# Editing a nanobody against peptidylprolyl isomerase

The target, peptidylprolyl isomerase: MSCGVALAVSLLLSDPNVALAAAQPPPPAAAPISVASEPLFADIVARSGALKIVVQGWIDAGLMNQADFAAGPVFTGFKAQAAELAASDLQGHLILKERGTDGDLKCILRGISEDMPKKVAAIEAAATPAERRVAMDELAYLLNDNVEVITAPPQPEV

The starting nanobody, numbered sequentially along its chain: EVQLVESGGGLVQPGRSLTLSCAASGFTIDGYIMGWYRQAPGKQRELVAAILDGFSGYADSVKGRFTISRDNAKNSIYLQMNSLRPEDTALYYCARITSRGFPGDDVWGQGTQVTVSS

Predicted structure:
């Protein structure tokens, strides 16, 4: 595994403003180039954004208060979609690793790919509405972070 | 062949309403994430609303004014747009969203123009 910055990834997740500001190294010879328009990364952004607002819809509708929510078809269908999204995040990591041109993003995408099934499983494992709400909040945050790390504009160096 | 065809756009005055329709063919919309996106001149395409099974979500800029709905019998989704504002002027796209690991696997319609102007 070539992502040796687990501590830096943890700092990025715990302080998103610092992580976003720090995630833009300068390119070697030209203005920074975003991958957001490439088909795979555009698909990740579109799906992650859509799933995020669906999870926010669950929270707004109070579905964390339904003890059997994770057994129902709404969650089961979402779980399948989240698994496909995590696989796309892993594919994005592998593509960027092979290119060698976008170091922070490739490691962030690997981290998101590993975390997404854990956040989904936390909803399944929740024993109380409060635990389920926290799990839903954390999943929505991760889905939003997935969009922002791909679409954040590169910062020029001073 | 998989297609999405949008309709219902037009020129309207501020404060008025429109309903957009999106008819899907070549696949059944049940079980997919379906969404409405919009792109204003000079801006990036943005997600407006999405629906997965029985639940929907909205961008903050349209929450409370727009409603996405799905009719599986007609294999269609709709966007009810109320209290329209000039900043809602955009080309509106219907989309089936997938991340199956293949670029271009998402399906997009051609779009329908909504113009909100006095």
């Amino acid at each position: 595994m070539s992502c040796g910055v687990a501590l830096a990834v943890s700092l990025l997740l715990s302080d998103p403003n610092v992580a976003l500001a720090a995630a833009q190294p300068p390119p070697p010879a030209a203005a920074p180039i975003s991958v957001a328009s490439e088909p795979l990364f555009a698909d990740i952004v579109a799906r992650s954004g859509a799933l995020k607002i669906v999870v926010q819809g669950w929270i707004d509708a109070g579905l964390m208060n339904q003890a059997d929510f994770a057994a129902g078809p709404v969650f089961t269908g979402f779980k399948a979609q989240a698994a496909e999204l995590a696989a796309s995040d892993l594919q994005g990591h592998l593509i960027l690793k092979e290119r060698g041109t976008d170091g922070d993003l490739k490691c962030i995408l690997r981290g998101i790919s590993e975390d997404m099934p854990k956040k989904v499983a936390a909803i399944e494992a929740a024993a109380t509405p409060a635990e389920r709400r926290v799990a839903m909040d954390e999943l929505a945050y991760l889905l939003n972070d997935n969009v922002e790390v791909i679409t954040a504009p590169p910062q020029p160096e001073v | 062949e998989v297609q999405l065809v949008e309709s219902g756009g037009g020129l309207v005055q501020p404060g008025r309403s429109l309903t957009l329709s999106c008819a899907a063919s070549g696949f059944t919309i049940d079980g997919y994430i379906m969404g409405w996106y919009r792109q204003a001149p000079g801006k990036q395409r943005e997600l407006v609303a999405a629906i997965l099974d029985g639940f929907s979500g909205y961008a903050d800029s349209v929450k409370g004014r727009f409603t996405i709905s799905r009719d599986n019998a007609k294999n269609s989704i709709y966007l009810q747009m109320n209290s329209l504002r000039p900043e809602d002027t955009a080309l509106y796209y219907c989309a089936r969203i997938t991340s199956r690991g293949f670029p271009g696997d998402d399906v997009w319609g051609q779009g329908t123009q909504v113009t909100v102007s006095s």

All structures and effects on binding here were computed predictions, not measurements.

## Step 1: G57L

G57L, in the binder's CDR2, made predicted binding far worse than in the starting design, the first reference. The glycine had only grazed target I53, and with leucine the binder could not be placed reliably on the target. There may have been too little room for a branched side chain beside that helix. The edit was dropped.

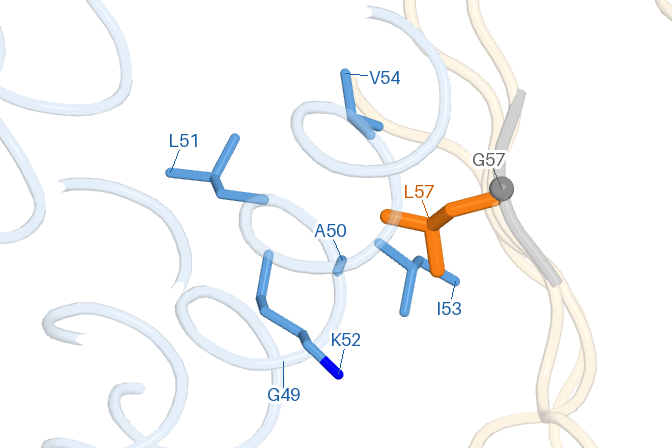
G57L laid onto the reference pose near target A50, I53 and V54, with the old side chain in gray, the new one in orange and target residues in blue. These views use one predicted model apiece and draw its polar contacts as dashes; the description keeps to bonds found in a majority of the models.

## Step 2: T98G

With T98G in CDR3, the predicted grip on the target was far tighter than before. The contacts did not explain why, since threonine and glycine both just brushed target D43 and R47. Removing the side chain may have relieved crowding or let the loop bend more comfortably. This variant became the reference.

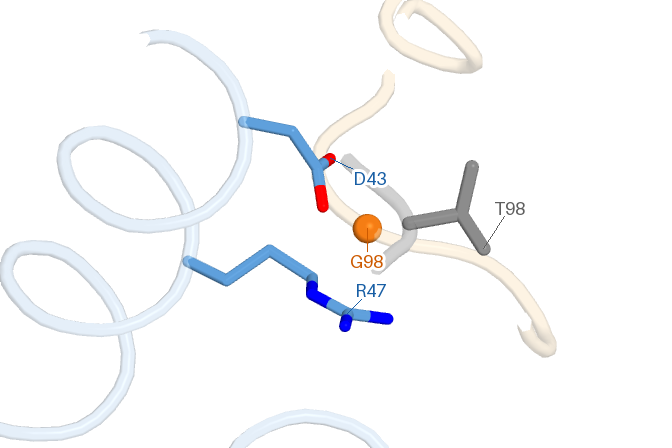
T98G beside target D43 and R47.

## Step 3: G98R

G98R, at the same position, was predicted to reduce affinity sharply. Glycine's light contact with target D43 and R47 gave way to a complex with no dependable arrangement. Arginine could in principle pair with the aspartate, but it also brings bulk and a charge that would repel target R47. Together with the threonine result, this suggested a need for minimal size. G98 stayed.

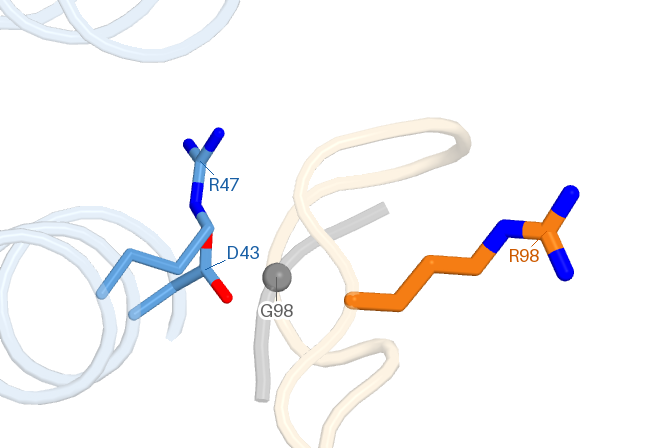
G98R beside target D43 and R47.

## Step 4: G104K

Relative to the reference, G104K in CDR3 made the nanobody a poorer predicted binder. Glycine had skimmed target P39, L40 and D43, while lysine kept only the faint contact with D43 and formed no salt bridge. Binder Y37 gained a hydrogen bond to the backbone of target A46, which evidently did not compensate. The edit was set aside.

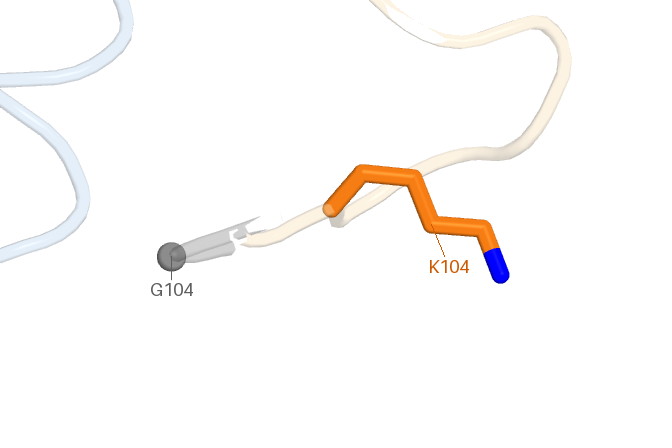
G104K, with the previous binder laid onto the new pose.

## Step 5: L52R and I97R

With L52R in CDR2 and I97R in CDR3, the modelled association was far weaker than in the reference. Binder L52 had rested against target F78 and Q81, and binder I97 against target A46 and R47. The double variant had no credible docked position. Burying charges in place of hydrophobic side chains was probably costly, though neither edit could be blamed alone. Both were dropped.

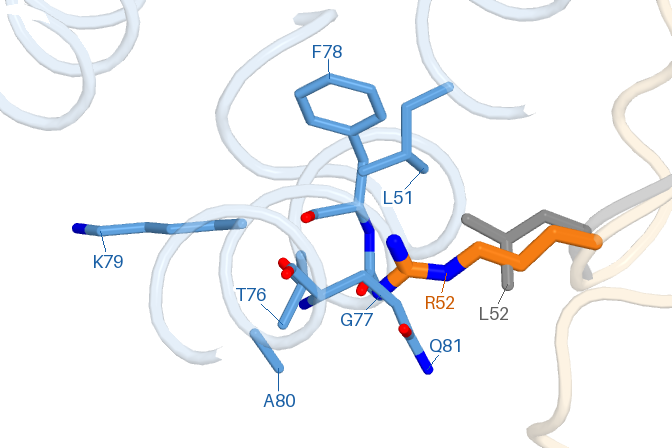
L52R laid onto the reference pose, near target L51, F78 and Q81.

## Step 6: L52M and S99M

Pairing L52M with S99M in CDR3 gave worse predicted binding than the reference. Methionine at 52 kept the contact with target F78 but traded Q81 for V54. At 99, serine's backbone hydrogen bond to target R47 disappeared, leaving methionine in glancing contact with target R47 and E84. Either change could have caused the decline, and neither was kept.

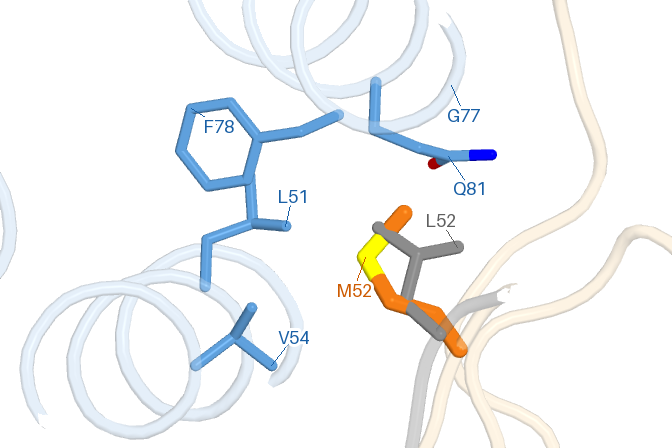
L52M among target V54, F78 and Q81.

## Step 7: L52N

The L52N variant's computed hold on the target was far looser than the reference's. Asparagine formed a hydrogen bond to target Q81 but gave up leucine's packing against F78 and Q81. Elsewhere, binder Y37 and W108 settled against target A46, with Y37 also bonding to its backbone. A large loss despite these additions suggested that hydrophobic contact with target F78 mattered more. L52 stayed.

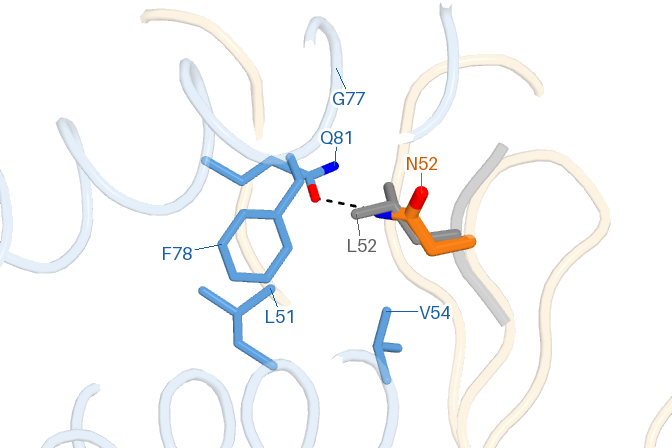
L52N near target F78 and Q81.

## Step 8: D106T

D106T, in CDR3, was predicted to enhance affinity. The binder's aspartate had sat close to target D43, putting two negative charges together. Neutral threonine removed that pairing and formed a hydrogen bond to D43 instead. Relief of the repulsion was a likely reason for the gain, perhaps helped by the new bond. This variant became the reference.

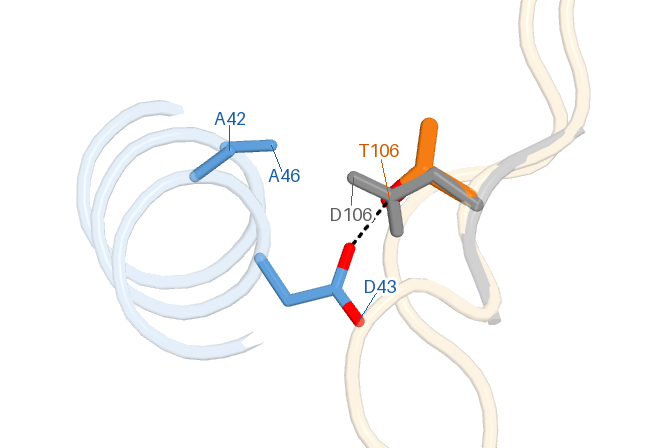
D106T beside target A42, D43 and A46.

## Step 9: L52Y

L52Y produced a poorer predicted binder than the new reference. Tyrosine lay against target G77 and F78 and hydrogen-bonded to the G77 backbone, but lost leucine's packing with target Q81. Keeping contact with F78 may explain why it cost less than asparagine had, while leucine still seemed the better shape. The edit was dropped.

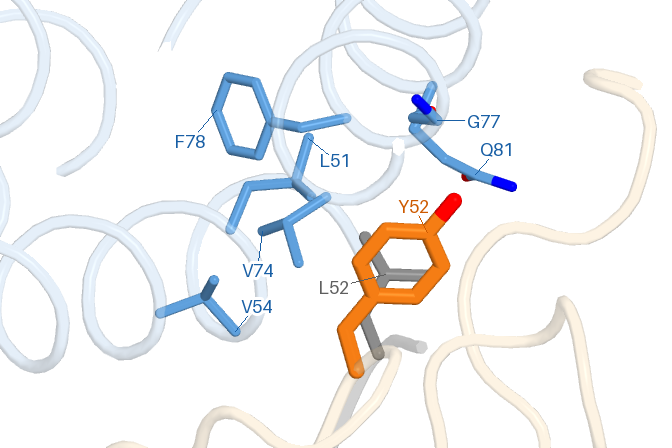
L52Y near target G77, F78 and Q81.

## Step 10: F55Y and Y58L

With F55Y and Y58L, both in CDR2, modelled binding was stronger than in the reference. Binder F55 had leaned on target G57, W58, A61 and L63. Tyrosine kept W58 and otherwise met target V54, F69, V74, F75 and F78, a hydrophobic cluster well suited to an aromatic ring. Binder position 58 only grazed target I53, before and after.

Binder G31 also gained a backbone hydrogen bond to target Q81, and binder I33 gained packing against target R47, while binder L47 lost its contact with target G49. The contacts pointed toward position 55, but neither edit was tested alone. Both were carried into the new reference.

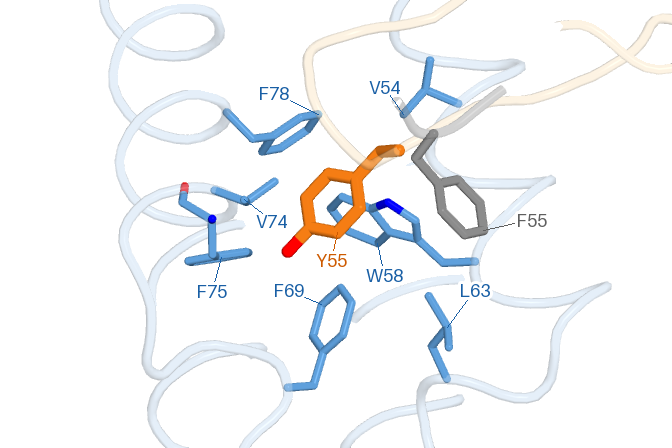
F55Y among target V54, W58, F69, V74, F75 and F78.

## Step 11: G31S and Y55L

G31S in CDR1, together with Y55L, worsened predicted binding. Serine preserved the backbone hydrogen bond to target Q81. Leucine, however, reached only target W58 and V74 within the cluster that tyrosine had covered, and binder I33 lost its packing against target R47. The reduced coverage was a plausible cause, although a cost from serine could not be excluded. The reference stood.

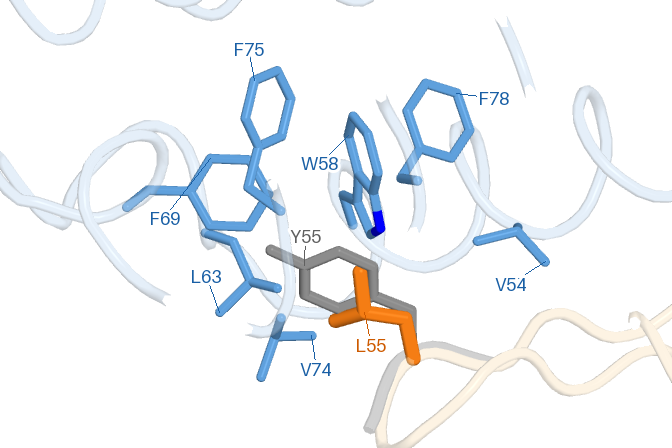
Y55L near target W58, V74 and F78.

## Step 12: G57S and T106V

With binder edits G57S and T106V, the expected grip was far looser than before. Glycine had lightly touched target I53, V54 and G57, whereas serine pressed against I53. Threonine, which in this reference merely brushed target A46, gave way to a nonpolar valine lying against the target's charged D43 and R47.

The whole binder shifted. Its Y37 and L47 gained contacts with target A46 and G49, respectively, but its G31 lost the bond to target Q81, its L52 lost packing there, and its I33 came off target R47. Crowding at 57 would fit the earlier leucine result, though valine may also have contributed. Neither edit was kept.

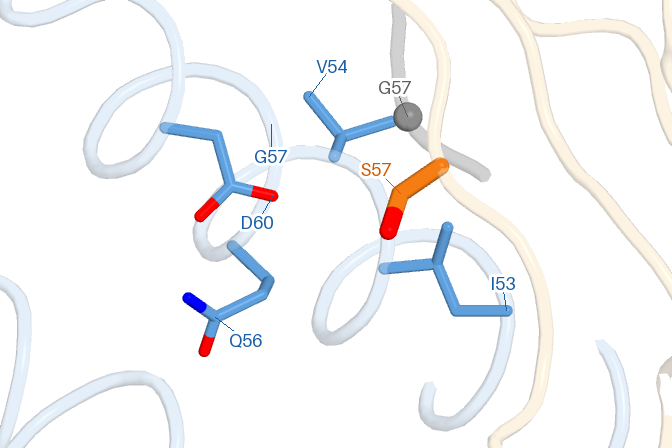
Binder G57S beside target I53, V54 and G57.

## Step 13: G104H

G104H was predicted to lower affinity. Where glycine had just skimmed target D43, histidine packed against target P39 and D43. Farther away, binder I33 lost target R47, and binder Y55 exchanged target V54 and F69 for L63. Since lysine had also fared worse, a large side chain at 104 may have disturbed how the binder sat. Glycine stayed.

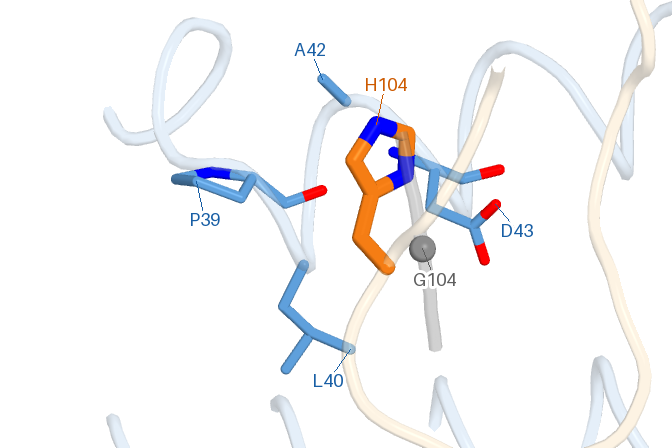
G104H near target P39, L40 and D43.

## Step 14: I33F

Relative to the reference, I33F in CDR1 made a far poorer predicted binder. Isoleucine had nestled against target R47, L51 and Q81. Phenylalanine kept L51 and Q81 but swapped R47 for target A50 and V54. Binder G31 lost its bond to target Q81, and binder Y55 again traded target V54 and F69 for L63. The larger ring probably displaced its neighbours, a cost that new contacts from binder Y37 and L47 did not offset. I33 stayed.

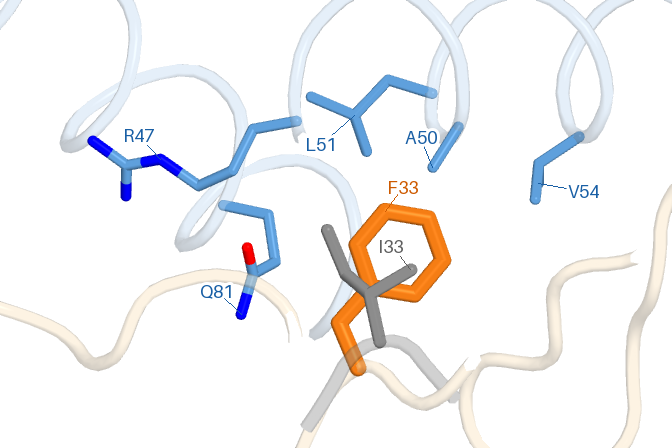
I33F among target R47, A50, L51, V54 and Q81.

## Step 15: Y32I

With Y32I in CDR1, the computed attachment was weaker than in the reference. Both residues made only marginal contact with target Q81, so the local contacts offered no explanation. Binder Y55, however, lost target V54, F75 and F78 while gaining L63, hinting that Y32 helped position the neighbouring loop. The edit was dropped.

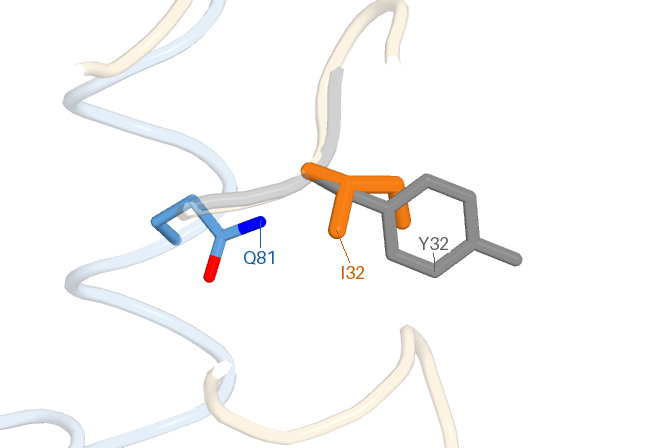
Y32I beside target Q81.

## The resulting design: F55Y, Y58L, T98G and D106T

The best design overall came from step 10 and was predicted to bind far better than the start, with a confidently modelled interface.

Its sequence: EVQLVESGGGLVQPGRSLTLSCAASGFTIDGYIMGWYRQAPGKQRELVAAILDGYSGLADSVKGRFTISRDNAKNSIYLQMNSLRPEDTALYYCARIGSRGFPGDTVWGQGTQVTVSS

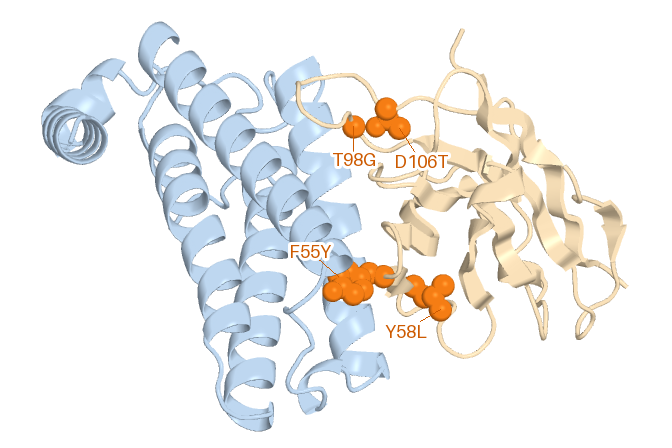
The final complex, with the target in pale blue, the binder in pale orange and the side chains changed from the start as orange spheres.

## What this target wants from a binder

The predictions favored well-fitted hydrophobic side chains against the target's helices. In CDR2, that meant an aromatic residue at 55 in the cluster around target W58 and F78, and leucine at 52 against target F78 and Q81. Binder I33 covered target R47, L51 and Q81, binder I97 met target A46 and A50, and binder L47 and A50 lay against target A50 and I53. Polar support came from backbone hydrogen bonds linking binder G31 to target Q81 and binder G101 to target E84, plus a salt bridge from binder K63 to target D60.

The predictions also favored glycine at binder positions 57, 98 and 104, tyrosine at 32, and neutral threonine at 106. They argued against a negative charge near target D43, extra bulk at 33 or at those glycines, and trading leucine's packing at 52 for a hydrogen bond.